# An antibody Fv against a Chloroflexota monooxygenase

A methionine juts from a helix of the target, an antibiotic biosynthesis monooxygenase from Chloroflexota. Nearby lies a helical stretch mixing prolines with charged residues. All structures and binding outcomes here are computed, not measured.

Target sequence: MTVTRIGETQAKPETANSLRNFLLSIIPMIKSSQGCESVILYQSHDDPTKFTMIEVWDNIESHQASVKNIPPEMLTEIRPLLASAPTGGYYTGVDQP

Starting Fv: VH: QVQLVQSGAEVKKPGSSVKVSCKASGGTFSHGKISWVRQAPGQGLEWMGWILLLSGTTNYAQKFQGRVIITADESSNTAYMELNSLKSEDTAVYYCAKSYYTVVKEGGGSKYRAREIWGQGTMVTVSS VL: DIVLTQTPLSLPVSLGDQASISCRSSQSLVYDDGETYLHWYLQKPGQSPKLLIYKVSNRFSGVPDRFSGSGSGTDFTLKISRVEAEDLGVYFCSQSLLDGDTTFGAGTKLELK

A model of the two together, with the target as the first chain:
Amino acid sequence: MTVTRIGETQAKPETANSLRNFLLSIIPMIKSSQGCESVILYQSHDDPTKFTMIEVWDNIESHQASVKNIPPEMLTEIRPLLASAPTGGYYTGVDQP
Amino acid sequence: QVQLVQSGAEVKKPGSSVKVSCKASGGTFSHGKISWVRQAPGQGLEWMGWILLLSGTTNYAQKFQGRVIITADESSNTAYMELNSLKSEDTAVYYCAKSYYTVVKEGGGSKYRAREIWGQGTMVTVSS
Amino acid sequence: DIVLTQTPLSLPVSLGDQASISCRSSQSLVYDDGETYLHWYLQKPGQSPKLLIYKVSNRFSGVPDRFSGSGSGTDFTLKISRVEAEDLGVYFCSQSLLDGDTTFGAGTKLELK
Repeated sequence: MTVTRIGETQAKPETANSLRNFLLSIIPMIKSSQGCESVILYQSHDDPTKFTMIEVWDNIESHQASVKNIPPEMLTEIRPLLASAPTGGYYTGVDQP
Repeated sequence: QVQLVQSGAEVKKPGSSVKVSCKASGGTFSHGKISWVRQAPGQGLEWMGWILLLSGTTNYAQKFQGRVIITADESSNTAYMELNSLKSEDTAVYYCAKSYYTVVKEGGGSKYRAREIWGQGTMVTVSS
Repeated sequence: DIVLTQTPLSLPVSLGDQASISCRSSQSLVYDDGETYLHWYLQKPGQSPKLLIYKVSNRFSGVPDRFSGSGSGTDFTLKISRVEAEDLGVYFCSQSLLDGDTTFGAGTKLELK
């Protein structure tokens, strides 16, 4: 059964474009990771500093492994861009009519 | 293929300042880290500081704190290092280096690959 | 401040020899992420330094497999299994913690006997 990862990031007012460019730059890696089925990035219409990444994975462990593959140097590059700590959770589908 | 081209050699008097440029060509200048490293004649390598291109955040070696200013201009793909209050011991070759990651396909999937390139160096001579 | 001590400072060799260069750090280079941030560079005469090995043992792109790095914590070694003429020059170890300073060793000159 697949799992959906929904992650939220928020830039400072002056760094939204930089954060967007960074998030776009890692999408190819996420898409090609073992167990990744899809990746979609959204920018909030109401607050352009807010971004949501929605990912579908075969299981939670696959997502956790993909995060561990991110070079720590890249995480250091984005830290000054962020207004707050990133958040996220795991979701499973609820049967729909 | 990214290349870094630095400004030409300079001869300076003690007490003056120098500003060395480091222009990127053949690639993006929008992310990664630019480091500045100098080498006095016959000596080893000495790190001066870096700038993170996404945020503009800088970090300077304690020895140079207050004398060095590192900046970057994305529109011209150029980083700069300015060293003030020059002394004869500042005579050195000054290098810029860019460190960044790219996504490459390896082994049936994608992988982050480290990239690092160095400029050709800029000789700065400080003499009375 | 982190101090990197390289030994030897000069290493005379004949072509085809095995060469070994040591780098010792005044403190652990293991970061909170479990990675060890010790790197090796080669500088040939008249050239800029070039990265050879990053994070202890990872060969940089285009570096021949006769170069290998090893070590842990504070003690690190670069080995060249069969020295070739293109390998001559000055070798530097370096540490580069993520959001911290960068430090270089004093260098080891690999030169012909």

Numbering is sequential along each chain. Binder residues carry VH or VL, and unprefixed residues belong to the target. Each step is compared with the baseline, the best design so far.

Initially, CDR-H3 lies across M29, S32 and the stretch from N69 to M74. CDR-H2 reaches F22, E77, P80 and L81, while VL meets P72, E73 and R79.

## CDR-H3 between M29 and P71

Q: What does VH V103I + VH Y112I do?

A: Predicted affinity decreases sharply. VH I103 still rests on M29, but the CDR-H3 tyrosine spanned M29, N69, I70, P71 and M74, whereas VH I112 reaches only M29 and P71. VH Y101 also loses its hydrogen bond to E73. The shorter side chain probably covers this nonpolar patch less well.

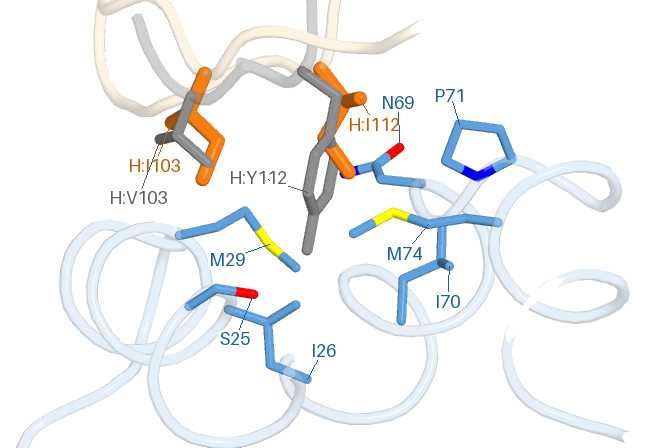
VH Y112I + VH V103I near M29, P71 and M74, with old side chains gray, new ones orange and target residues blue. Only one of the repeated predictions is pictured each time, with dashes for its possible hydrogen bonds; some don't hold up in repeat predictions, and the text doesn't count them.

Q: How does VH K111E + VH Y112V fare?

A: It is computed to be strongly unfavorable, with no reliable pose. VH K111 only grazed M29, so trading the broad ring for a small valine is the likelier cause, though the charge reversal may contribute.

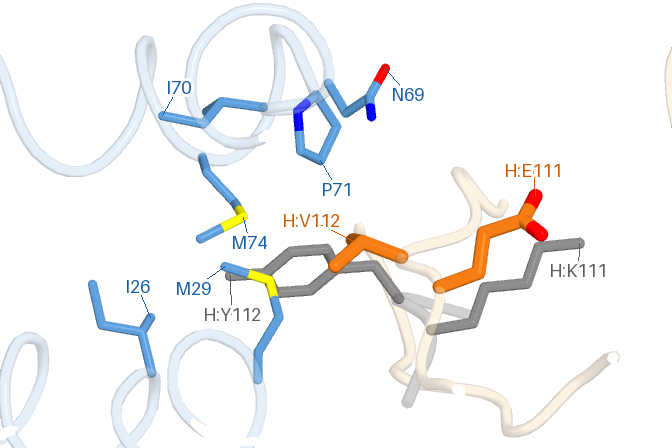
VH Y112V + VH K111E beside M29, I70 and P71.

Q: What about VH Y101R + VH Y112L?

A: The Fv is far less likely to bind, by the model, and cannot be placed confidently. VH Y101, also in CDR-H3, lay against P71, E73 and M74 and hydrogen-bonded to E73. Arginine could in principle pair with that glutamate, but both rings facing P71 and M74 are now gone.

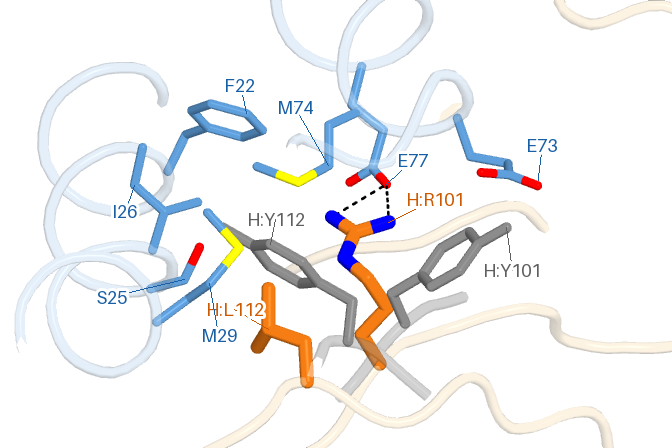
VH Y112L + VH Y101R with M29, E73 and M74.

## The VH loops along E73, E77 and P80

Q: What follows from VH S55L + VH Y101F?

A: The predicted effect is strongly negative, and the pose is uncertain. Phenylalanine keeps the ring but has no hydroxyl to offer E73. Leucine may also crowd P80, which the small CDR-H2 serine touched. Either could be responsible.

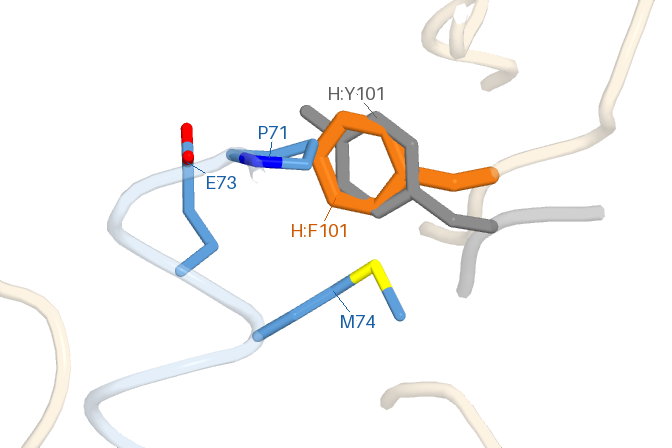
VH Y101F next to P71, E73 and M74.

Q: How does VH G32N + VH Y112F compare?

A: Predicted affinity decreases. The backbone of VH G32 in CDR-H1 hydrogen-bonded to E77, which asparagine merely brushes. VH F112 keeps M29 and P71 but loses N69, I70 and M74, while VH H31 gains contact with S25. The drop is milder than in earlier steps, perhaps because a ring remains.

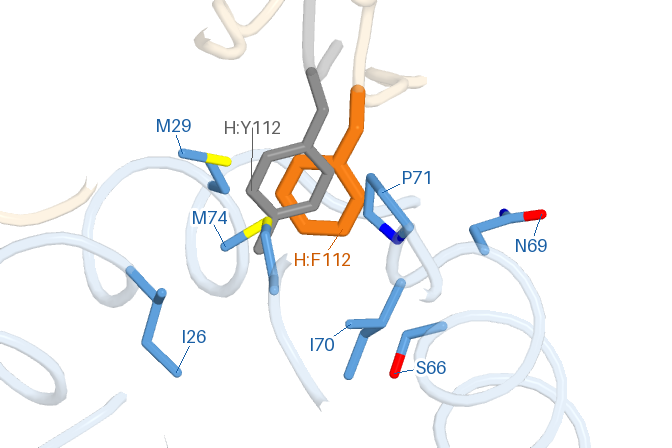
VH Y112F among M29, N69, I70, P71 and M74.

## The S32 edge and the P71 to M74 stretch

Q: What happens with VH S110T + VH Y112I?

A: The pair is computed to be highly unfavorable. VH S110 in CDR-H3 hydrogen-bonded to S32 through both backbone and side chain, but threonine retains only the M29 contact. VH I112 touches M29, P71 and M74 and misses N69 and I70. Both losses plausibly matter.

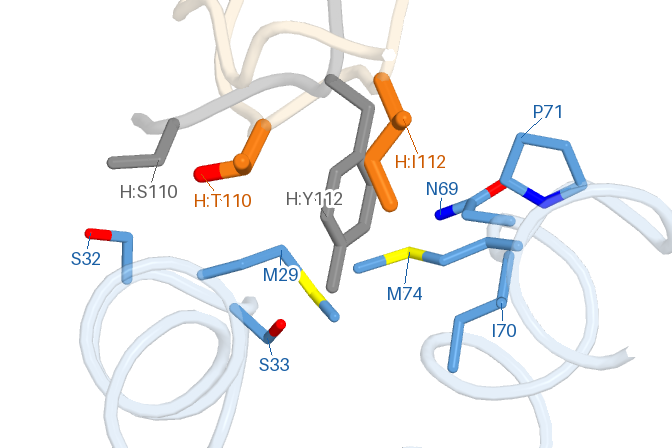
VH Y112I + VH S110T near M29, S32 and P71.

Q: And VH Y112Q + VL Y37L?

A: By the model, this Fv is much less likely to bind, and no dependable pose emerges. VL Y37 in CDR-L1 hardly reached P72 and E73. Suspicion falls more on the glutamine, a flexible polar group facing a largely nonpolar surface.

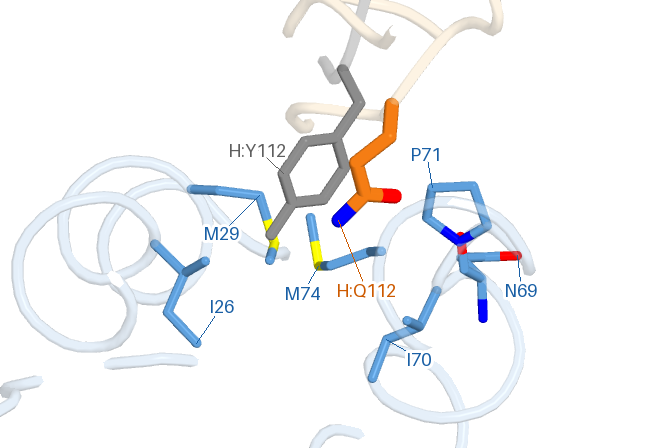
VH Y112Q facing M29, I70, P71 and M74.

Q: What is the effect of VH S110R + VL L98F?

A: Predicted affinity decreases steeply, and the placement is unreliable. The serine sat against M29 and S32, and the CDR-L3 leucine against P72 and E73. Both replacements are bulkier and one is charged, but no contacts are available to tell their effects apart.

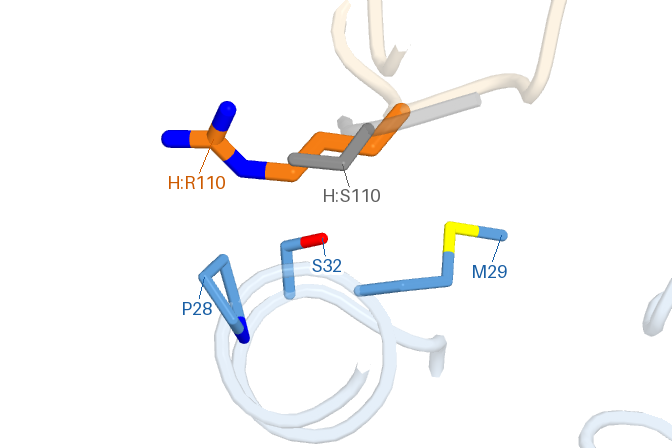
VH S110R near P28, M29 and S32, with the variant laid onto the earlier design's pose.

Q: Where does VH S55D + VH Y101D lead?

A: The predicted effect is very negative, again without a trustworthy pose. Aspartate at VH 101 removes the ring from P71 and M74 and would put a negative charge near E73, inviting repulsion. The other aspartate seems a poor match for nonpolar P80.

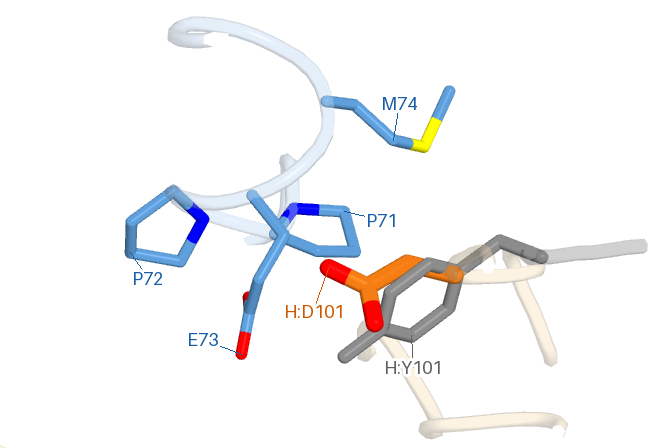
VH Y101D beside P71, E73 and M74, with the variant laid onto the earlier design's pose.

Q: What does VH G109R + VH S110L do?

A: Predicted affinity increases. VH L110 gives up the serine's hydrogen bonds but nestles against P28, M29 and S32, and this wider nonpolar contact may explain the gain. VH R109 finds no consistent partner here, where glycine skimmed S32. The gain comes despite losing VL D33 against P72 and the VL D99 salt bridge to R79. Both mutations enter the baseline.

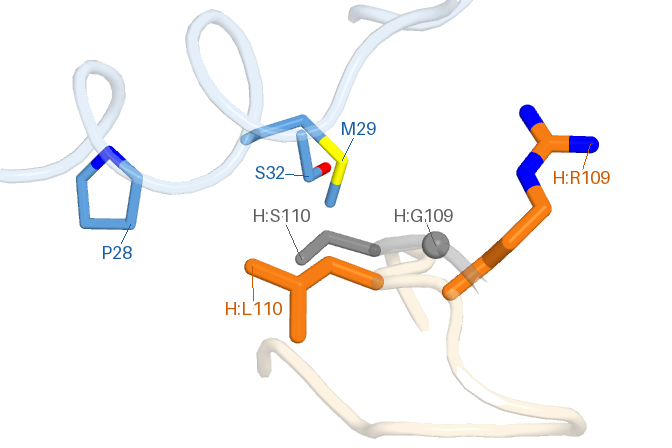
VH S110L + VH G109R alongside P28, M29 and S32.

## CDR-H2, CDR-H3 and CDR-L3 across the helices

Q: How does VH L52W + VL L98F fare?

A: It is computed to be unfavorable. Tryptophan in CDR-H2 lies against E77 as leucine did, and VL F98 adds T76 to P72 and E73. VH L54 now touches E77 and VH R109 hydrogen-bonds to Q34, while VH T57 leaves P80. These contacts do not readily explain the decline.

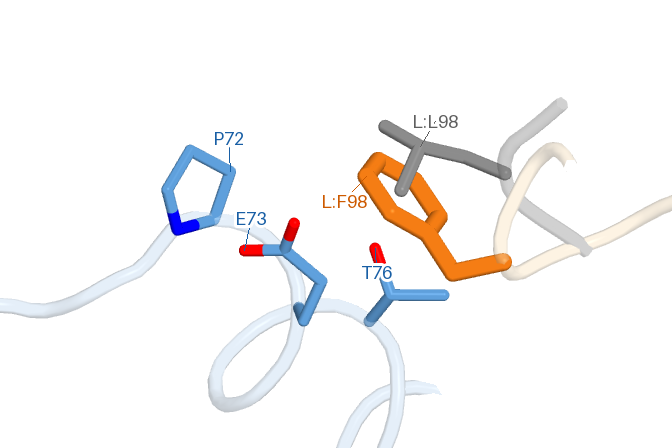
VL L98F by P72, E73 and T76, with the old binder laid onto the new pose.

Q: What comes of VH L54I + VH V103L?

A: The Fv is more likely to bind, by the model, and becomes the baseline. The partners stay the same: L81 for VH I54 in CDR-H2 and M29 for VH L103. VH L110 gains a backbone hydrogen bond to S32 but leaves M29, and the contacts of VH G32 with E77 and VH T57 with P80 disappear. A better nonpolar fit is plausible, though neither mutation can be credited alone.

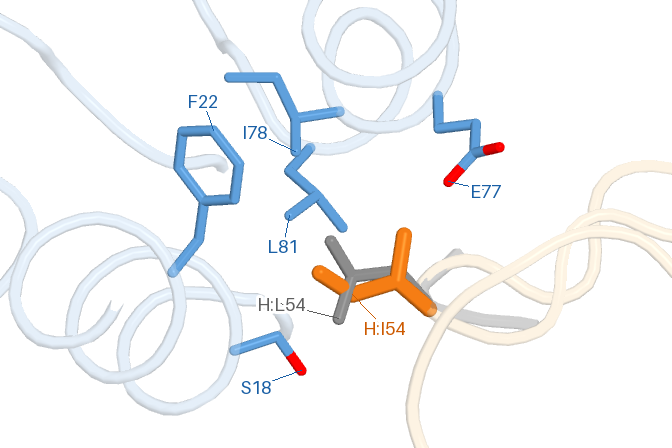
VH L54I among F22, E77, I78 and L81.

Q: What about VH Y112A + VL L98F?

A: Predicted affinity decreases greatly, and the Fv shifts on the target. VH A112 keeps M29, P71 and M74 but loses I70, and VL F98 has no lasting contact. VH Y101 leaves P71 and hydrogen-bonds to S25 instead of E73. Removing the large ring may let the loop slide.

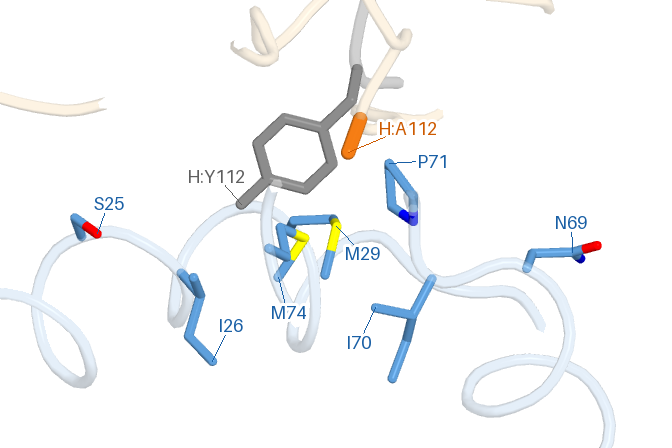
VH Y112A with M29, I70, P71 and M74.

Q: How does VH L52A + VH K105Q compare?

A: The predicted effect is roughly neutral, and the baseline stays. Alanine scarcely reaches E77, but VH I54 moves against it, perhaps compensating. VH 105 in CDR-H3 has no regular target contact as either lysine or glutamine.

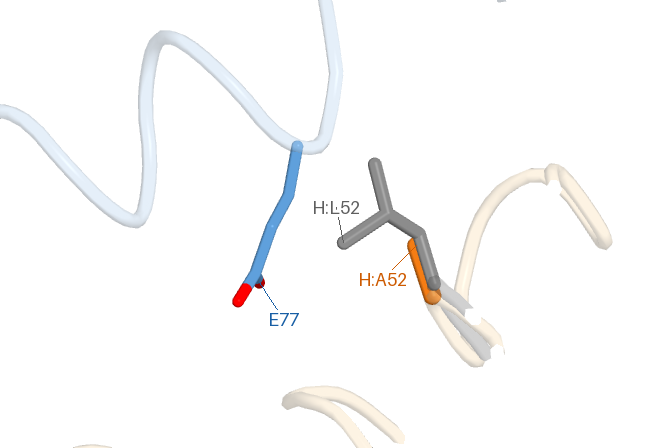
VH L52A opposite E77.

## P28, S32 and Q34 and the neighboring contacts

Q: What happens with VH L110S + VL L98A?

A: The change is computed to be unfavorable. Serine preserves the backbone hydrogen bond to S32 but loses the packing against P28 and S32. VL A98 keeps E73 and exchanges P72 for T76. Each mutation uncovers a proline, suggesting that nonpolar coverage matters at one or both sites.

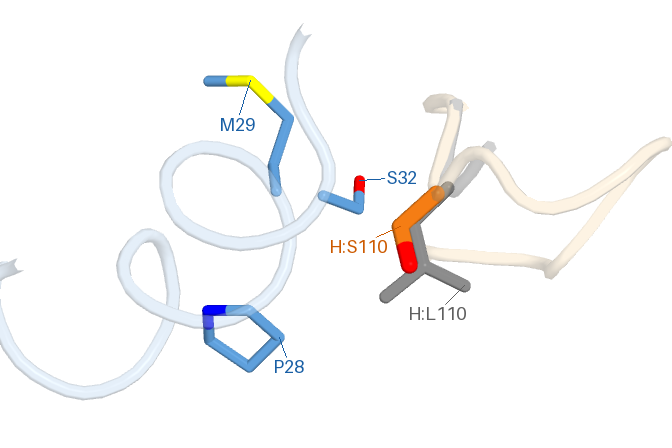
VH L110S near P28, M29 and S32.

Q: What does VH R109G + VH Y112I do?

A: The predicted effect is strongly negative. In this baseline, VH R109 lies against Q34 and hydrogen-bonds to it and to the S32 backbone, whereas glycine only grazes S32. VH I112 keeps the tyrosine's partners, M29, I70, P71 and M74. The lost arginine contacts may contribute, but isoleucine at VH 112 also fared badly in both earlier pairings.

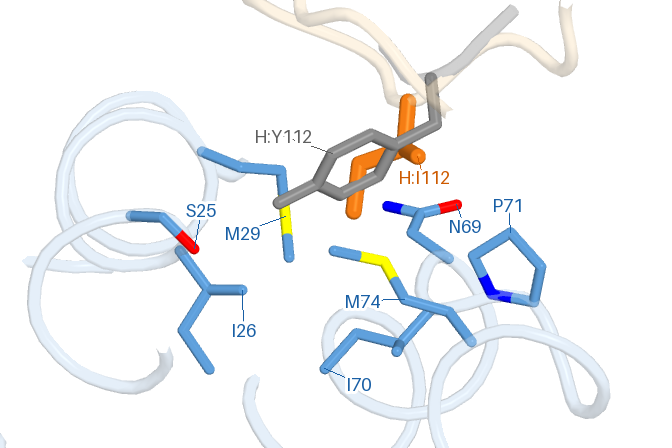
VH Y112I against M29, I70, P71 and M74.

## The resulting complex

The best design is the step 12 baseline, carrying VH L54I + VH V103L + VH G109R + VH S110L. Its predicted affinity is far above that of the start, and its interface is modelled with confidence.

Final Fv: VH: QVQLVQSGAEVKKPGSSVKVSCKASGGTFSHGKISWVRQAPGQGLEWMGWILLISGTTNYAQKFQGRVIITADESSNTAYMELNSLKSEDTAVYYCAKSYYTLVKEGGRLKYRAREIWGQGTMVTVSS VL: DIVLTQTPLSLPVSLGDQASISCRSSQSLVYDDGETYLHWYLQKPGQSPKLLIYKVSNRFSGVPDRFSGSGSGTDFTLKISRVEAEDLGVYFCSQSLLDGDTTFGAGTKLELK

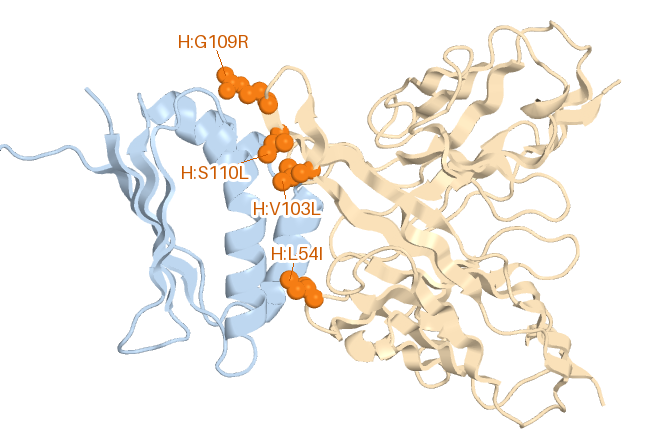
The whole final complex, with the target pale blue, the binder pale orange and side chains that differ from the start as orange spheres.

## What this target wants

Mutations always came in pairs, so preferences at single positions are inferences. The predictions favor two tyrosines: VH Y112 across M29, I70, P71 and M74, and VH Y101 against P71 and M74 with a hydrogen bond to E73. Every variant replacing either is computed to be unfavorable, even with phenylalanine.

Around them, the predictions favor aliphatic side chains: VH L103 on M29, VH L110 on P28 and S32, VH I54 on L81 and VL L98 on P72. Polar partners line the rim, with VH R109 at S32 and Q34, and salt bridges from VL K55 to E73 and VL D99 to R79. Small VH S55 sits against P80, while VH 52 and VH 105 appear to tolerate smaller or uncharged residues.

The predictions argue against replacing either tyrosine, placing an acid near E73, or putting large aromatic rings at VH 52 and VL 98.